Client: The target is a TPM domain-containing protein from Alphaproteobacteria: MPARCVAIAPLLLAACSLQSAATPVAQRPDGPVLDEADVFAPEAEAALDQDLTEYWRTSGVALVVFTDASLGGESIEHVANETFNEWGIGDETTKCGLLVLVAPAERTVRIEVGLGLEGDVSDVRAKRIIENAMIPLYRAGDIAGGTLAGVEELKRAAPNPPQCREGAPRDPA

The starting antibody Fv, numbered sequentially along each chain, is: VH: QVQLVQSGAEVKKPGASVKVSCKAFGYTFDDDVIHWVRQAPGQGLEWVGWIIIEIGLTRYAQKFQGRVTMTRDTSISTAYMELSRLRSDDTAVYYCARTGENFYGYLASWGQGTMVTVSS VL: DIQMTQSPSSVSASVGDRVTIACQASQYIINFLNWYQQRPGKAPQLLIYKASTLHSGVPSRFSGSGSGTDFTLTINSLQPEDFATYYCQQGFNYSRTFGGGTKLEIK

The predicted pose of the binder on its target:
Amino acid sequence: MPARCVAIAPLLLAACSLQSAATPVAQRPDGPVLDEADVFAPEAEAALDQDLTEYWRTSGVALVVFTDASLGGESIEHVANETFNEWGIGDETTKCGLLVLVAPAERTVRIEVGLGLEGDVSDVRAKRIIENAMIPLYRAGDIAGGTLAGVEELKRAAPNPPQCREGAPRDPA
Amino acid sequence: QVQLVQSGAEVKKPGASVKVSCKAFGYTFDDDVIHWVRQAPGQGLEWVGWIIIEIGLTRYAQKFQGRVTMTRDTSISTAYMELSRLRSDDTAVYYCARTGENFYGYLASWGQGTMVTVSS
Amino acid sequence: DIQMTQSPSSVSASVGDRVTIACQASQYIINFLNWYQQRPGKAPQLLIYKASTLHSGVPSRFSGSGSGTDFTLTINSLQPEDFATYYCQQGFNYSRTFGGGTKLEIK
């Protein structure tokens, strides 16, 4: 939270810091997209949901997109880590999960990478995806477009990682 | 210190094209997004579109799609808006504006405006 | 497209009055709502961004409030230089849609 309560009294500063019981992790969604910030038009949200479901089915990679209306004064690193773990993103065995957390009100984005994908999506690569593919579109006010661009770069980084295939669902009839 | 200076007024006939320039001073042009906004006489502000200077990517309001082209020349820190197949209801002041370094989508600095008059 | 509806379209007021201008978005835009002042013959100038944050140099008699879809600009103790047209603008998505404007006239 940009709680700049330094203006007047030590007690006000203490009150601002006391905002701070850990914000409950948002309810796990049924599908790979939770758009609490209403970043996507309904048709775009549905298309992304289908795309990420197909990516999971074919690659075994669980890529989740979460747009958060408010981080509640917590750092995005903290919220992303807690959400990733609480939702159990990625197969328990392969650990092939990715979380894209977008917080439009706080002007920040985070990619959380599961242990099974650290070789495909390194910290350096995740940072480059954010800076080169996502941020320019966010600056232009195209938060949906920037998020989609980041998703496409992540899929390109891990198109069909062999270590993740056992986490994919069996081909349904 | 930040300043956007636009080209001078234009008088055009219906069916013609107009190209308005917007030269930037006092900041790093290459990292910016330039918006174009028009205002018909006595009317409100109407967003035309934007261009991301670094990569040249554009987005236009649906009403201008197919008639507007936004470009830039980074070597002279200049953005351009070209509007084709002009109609009399395209008569307006055309402003360029920049977002500056912000995520809030506000237009921090505005050019002085360029009057484009379309008359037969 | 996110439509922005301003009301009223015009208001007459006297110096010293308090004026309130409303802006409504057709969808949830969090706090990505910006206000501009346009004096006759001039380019618009940023007044308030992020719903309630005053731009540098803007007098404290201006204030903004609201979130979600409903936003308000308030001018306390109206001054002669405040007679202008005011626009809201959403900065939430790629299209920077403006409200229709509110012309503030001296009574």

Consultant: The structures and binding effects here, however believable, are computed rather than measured.

Client: What do heavy N102→L and light F32→L do?

Consultant: This mutant scores below the starting design, which remains our template, the best design so far. Light F32 originally rests against target P104, A105 and R107, while heavy N102 grazes target R139. Losing the aromatic ring may cost packing, but the mutant has no reliable pose to check.

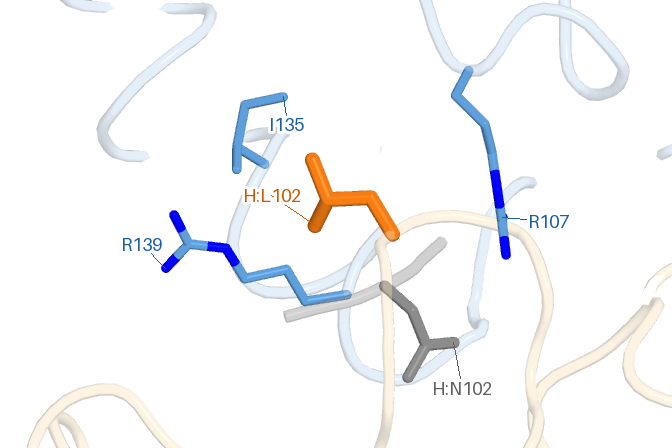
Heavy N102→L, overlaid on the earlier pose near target R107, I135 and R139, with the old side chain gray, the new orange and target residues blue. Throughout, dashed lines are the polar contacts of just the one model drawn; a bond that most other predictions lack is treated as absent in the text.

Client: And heavy F103→D with light N31→D?

Consultant: The pair is predicted to strengthen binding greatly and becomes the template. Light D31 forms a salt bridge with target R107, where asparagine had no stable contact. Heavy D103 gives up phenylalanine's packing on target R107 and R139 and its backbone hydrogen bond to R107. The new charge pairing plausibly outweighs those losses.

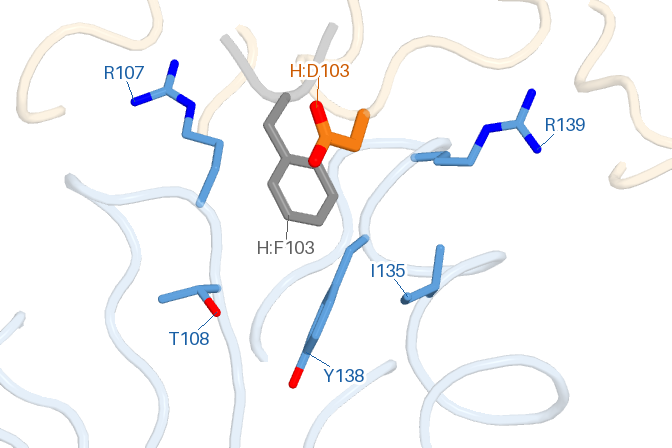
Heavy F103→D beside target R107, Y138 and R139.

Client: What about heavy V33→L, E101→Q and D103→L?

Consultant: They are predicted to weaken binding. Heavy L103 regains phenylalanine's contacts, heavy Q101 hydrogen-bonds to target R139, and heavy L33 meets target A140 as valine did. However, the pose shifts, costing contacts with target P136, R107 and R139 elsewhere, which may explain the decline.

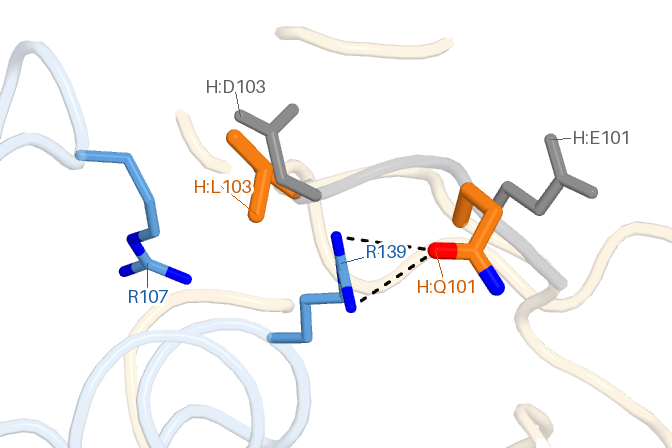
Heavy D103→L and E101→Q near target R107 and R139, with the old binder overlaid on the new pose.

Client: How do heavy N102→G, heavy D103→W and light R96→W fare?

Consultant: This mutant scores above the template and replaces it. Where aspartate made little contact, heavy W103 nestles among target P104, R107, T108, Y138, R139 and I143, hydrogen-bonding to R107's backbone. Its broad ring and NH donor seem well suited there. Credit is shared, though: light W96 packs against target A140 and G141, which arginine only skimmed, and heavy G102 brushes target R139.

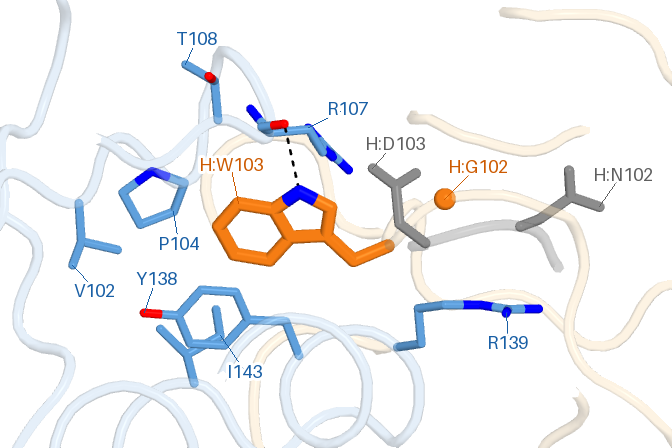
Heavy D103→W and N102→G among target P104, R107, T108, Y138, R139 and I143.

Client: And heavy L57→K with heavy W103→F?

Consultant: Binding is predicted to weaken. Heavy K57 still lies against target L137. Heavy F103 reaches target I135 but loses P104, R139 and I143, and its ring cannot donate a hydrogen bond to target R107's backbone. Aromatic character alone seems insufficient.

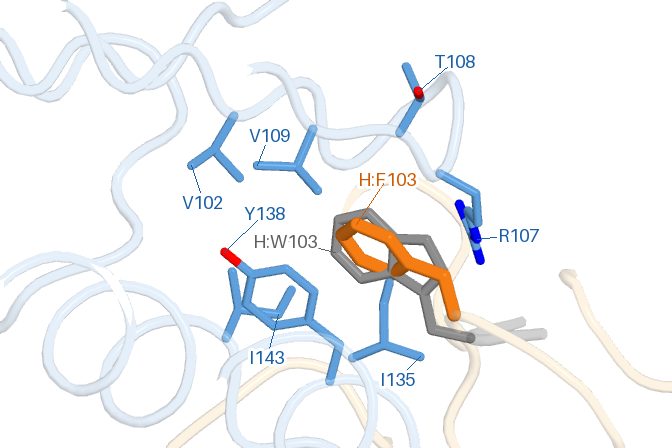
Heavy W103→F near target R107, T108, I135 and Y138.

Client: What happens with light N93→S and Y94→S?

Consultant: The mutant scores above the template, so both mutations carry forward. Light Y94 packed on target D142 and shared a backbone hydrogen bond with G141; serine instead hydrogen-bonds to D142. Heavy W50 and R59 now also press against that aspartate, perhaps because serine leaves room. Light position 93 only grazes target G141 either way.

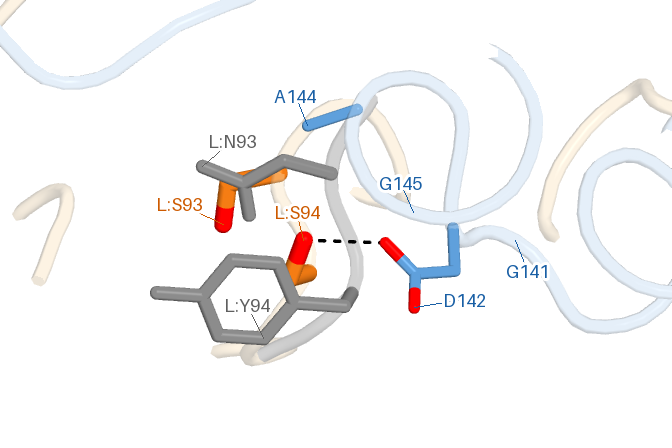
Light Y94→S and N93→S near target G141 and D142, with the old binder overlaid on the new pose.

Client: How about light F92→Y and S93→T?

Consultant: Together they are predicted to weaken binding. Light Y92 gains a hydrogen bond to target A37's backbone and packing on P104, but leaves D38 and V39, possibly a poor trade. Light T93 stays peripheral, and heavy R59 stops packing against target D142.

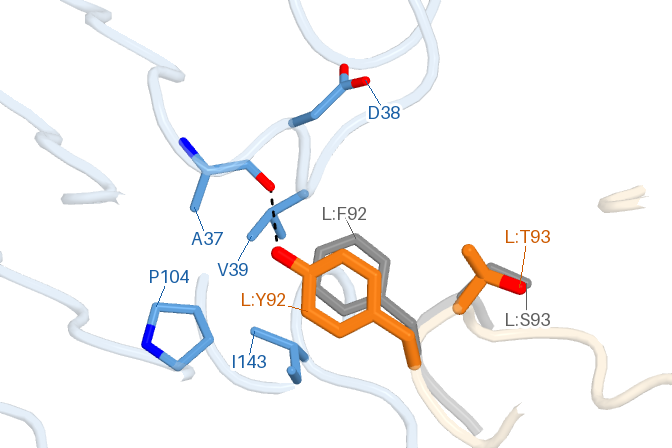
Light F92→Y and S93→T near target A37, D38, V39, P104 and I143.

Client: And heavy I55→L, Y104→E and A108→V?

Consultant: They score level with the template, which stays. Heavy L55 newly reaches target P136, heavy E104 adds a salt bridge while still packing on target R107, and heavy position 108 remains out of contact. Heavy W103's backbone loses its hydrogen bond to target R107, perhaps cancelling the gains.

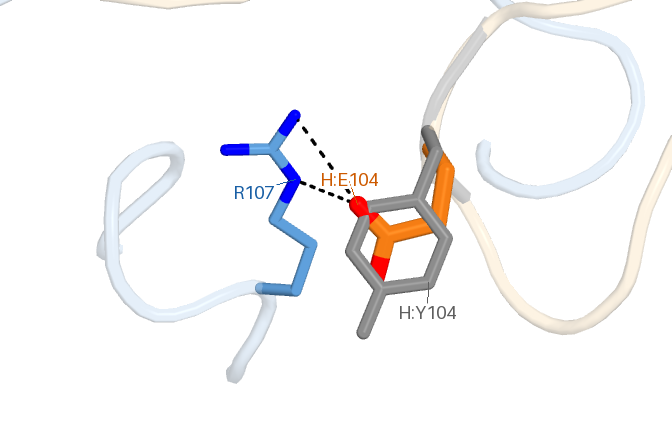
Heavy Y104→E beside target R107.

Client: What do heavy L57→I and Y106→M do?

Consultant: This mutant scores below the template. Heavy I57 loses leucine's contact with target L137, suggesting that branching matters. Neither residue at heavy 106 steadily touches the target, but contacts with target D142 and R107 are lost elsewhere.

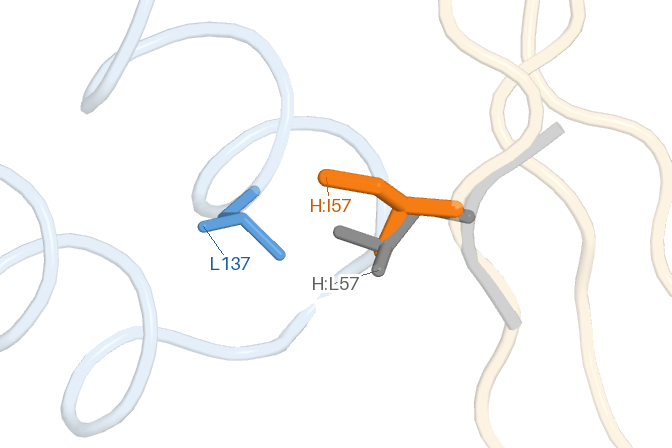
Heavy L57→I beside target L137.

Client: And heavy W103→I, heavy Y104→Q and light G91→H?

Consultant: Binding is predicted to weaken sharply. Heavy I103 touches target R107, Y138 and R139, but lacks tryptophan's hydrogen bonds and its reach to V102, P104, T108 and I143. Heavy Q104 merely skims target R107, where tyrosine packed, and light H91 adds little. Removing both rings probably leaves this patch poorly covered.

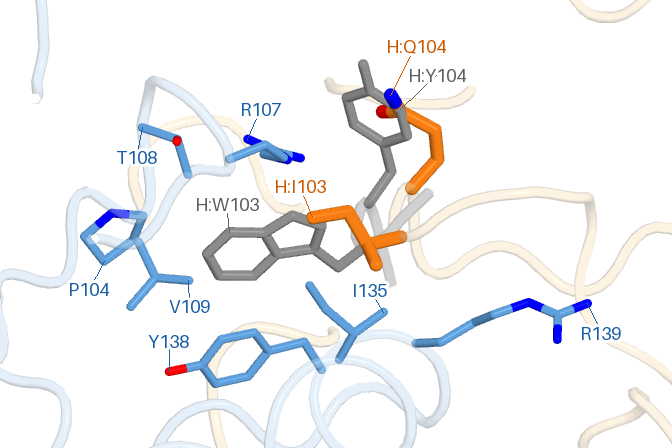
Heavy W103→I and Y104→Q near target P104, R107, T108, Y138 and R139.

Client: What about heavy I55→L, Y104→E and G105→T?

Consultant: Predicted binding is essentially unchanged, and the template stays. Unlike glycine, heavy T105 packs on target R139, which also gains a salt bridge from heavy D32. That may be offset by positively charged heavy R98 nearby and by lost packing on target L137 and D142. Heavy L55 and E104 make only glancing contacts.

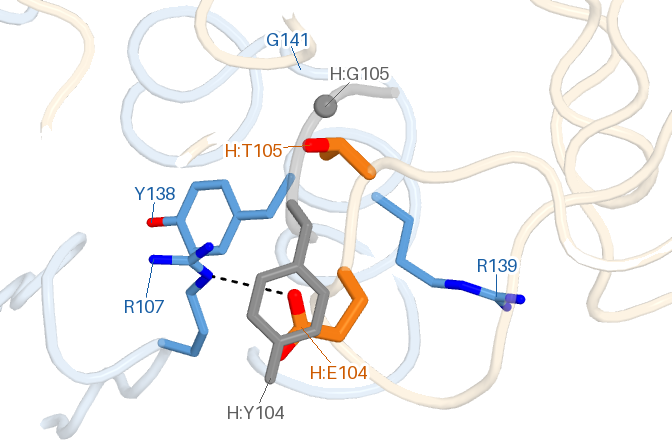
Heavy Y104→E and G105→T near target R107, Y138 and R139.

Client: And heavy G105→T with heavy I52→V?

Consultant: That pairing scores below the template. Heavy T105 again meets target R139, but the shorter heavy V52 hardly reaches target P136, L137 and A140, where isoleucine sat snugly. Looser hydrophobic packing is a likely cost.

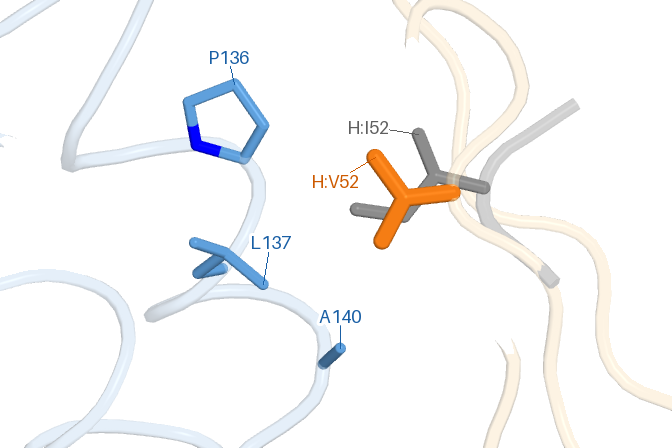
Heavy I52→V beside target P136, L137 and A140.

Client: How do heavy E54→S, light S94→Y and light W96→R fare?

Consultant: They score far below the template. Heavy position 54 stays off the target. Light Y94 trades serine's hydrogen bond to target D142 for its earlier contacts, and heavy R59 loses packing there. Light R96 keeps contact with target G141 and adds a hydrogen bond to A140's backbone, so the contacts don't fully explain so large a drop.

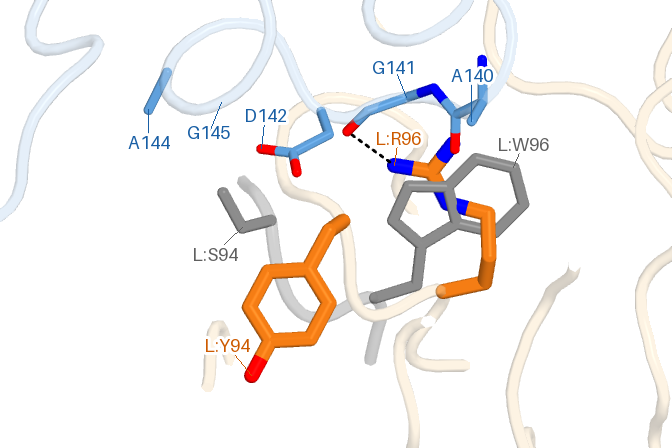
Light S94→Y and W96→R near target A140, G141 and D142.

Client: And heavy E54→S with light G91→S?

Consultant: These are predicted to weaken binding. Before and after, heavy 54 makes no lasting contact and light 91 just brushes target G141. The effect may be indirect: heavy R59 loses packing on target D142, and heavy W103's backbone loses its hydrogen bond to target R107.

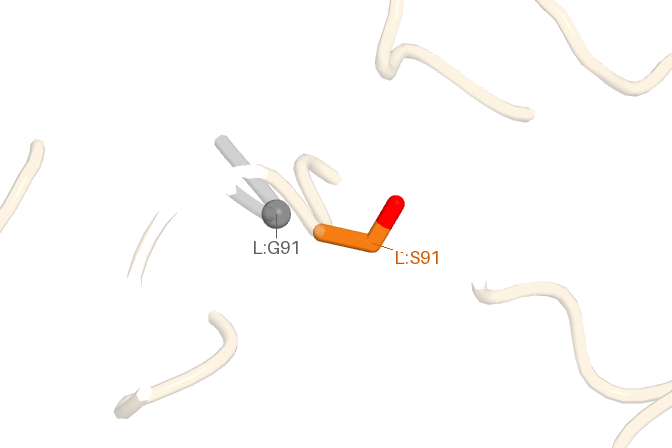
Light G91→S, with no target residue close enough to show.

Client: What about heavy H35→Y, light I30→F and light S94→R?

Consultant: The mutant scores below the template. Heavy Y35 gains a hydrogen bond to target A140's backbone, and light R94 a salt bridge with target D142. But light F30 leaves target P104 for A37 and A69, and heavy W50 and R59 stop packing on target D142. The added bulk may disturb the fit.

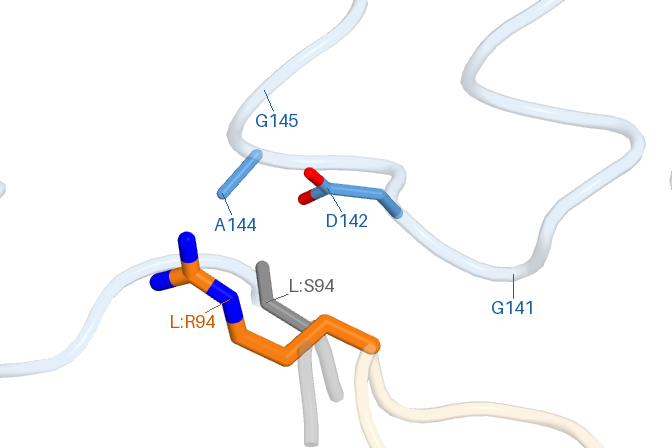
Light S94→R near target G141 and D142.

Client: Which design comes out best?

Consultant: The template carrying heavy N102→G and F103→W, with light N31→D, N93→S, Y94→S and R96→W. It scores far above the start, with a confidently predicted interface.

Its sequence is: VH: QVQLVQSGAEVKKPGASVKVSCKAFGYTFDDDVIHWVRQAPGQGLEWVGWIIIEIGLTRYAQKFQGRVTMTRDTSISTAYMELSRLRSDDTAVYYCARTGEGWYGYLASWGQGTMVTVSS VL: DIQMTQSPSSVSASVGDRVTIACQASQYIIDFLNWYQQRPGKAPQLLIYKASTLHSGVPSRFSGSGSGTDFTLTINSLQPEDFATYYCQQGFSSSWTFGGGTKLEIK

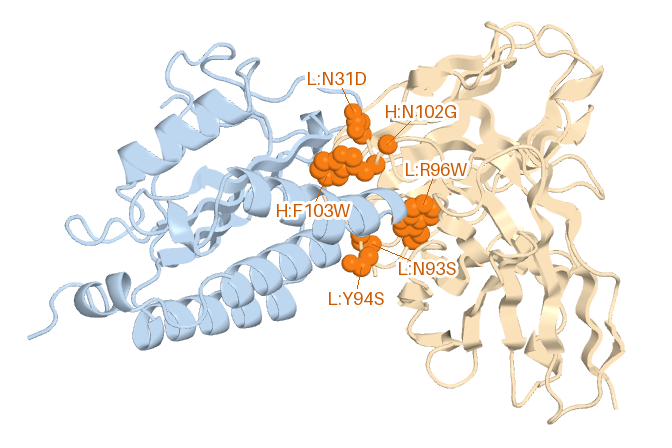
The final complex, with the target pale blue, the binder pale orange and side chains that differ from the start as orange spheres.

Client: So what does this target want from a binder?

Consultant: Mutations always came in groups, so individual roles are inferred. The predictions favor tryptophan at heavy 103, packing among target P104, T108, Y138 and I143 and hydrogen-bonding to R107. That arginine also suits an acid at light 31 and an aromatic ring at light 32. Around target G141 and D142, they favor a small polar residue at light 94, tryptophan at light 96 and heavy R59's salt bridge. Hydrophobic heavy W50, I52 and L57 cover target L137 and its neighbors, while light F92 covers target D38, V39 and I143.

The predictions disfavor shrinking heavy W103 or I52, adding bulk at light 94, and gaining a hydrogen bond or salt bridge at the expense of existing packing.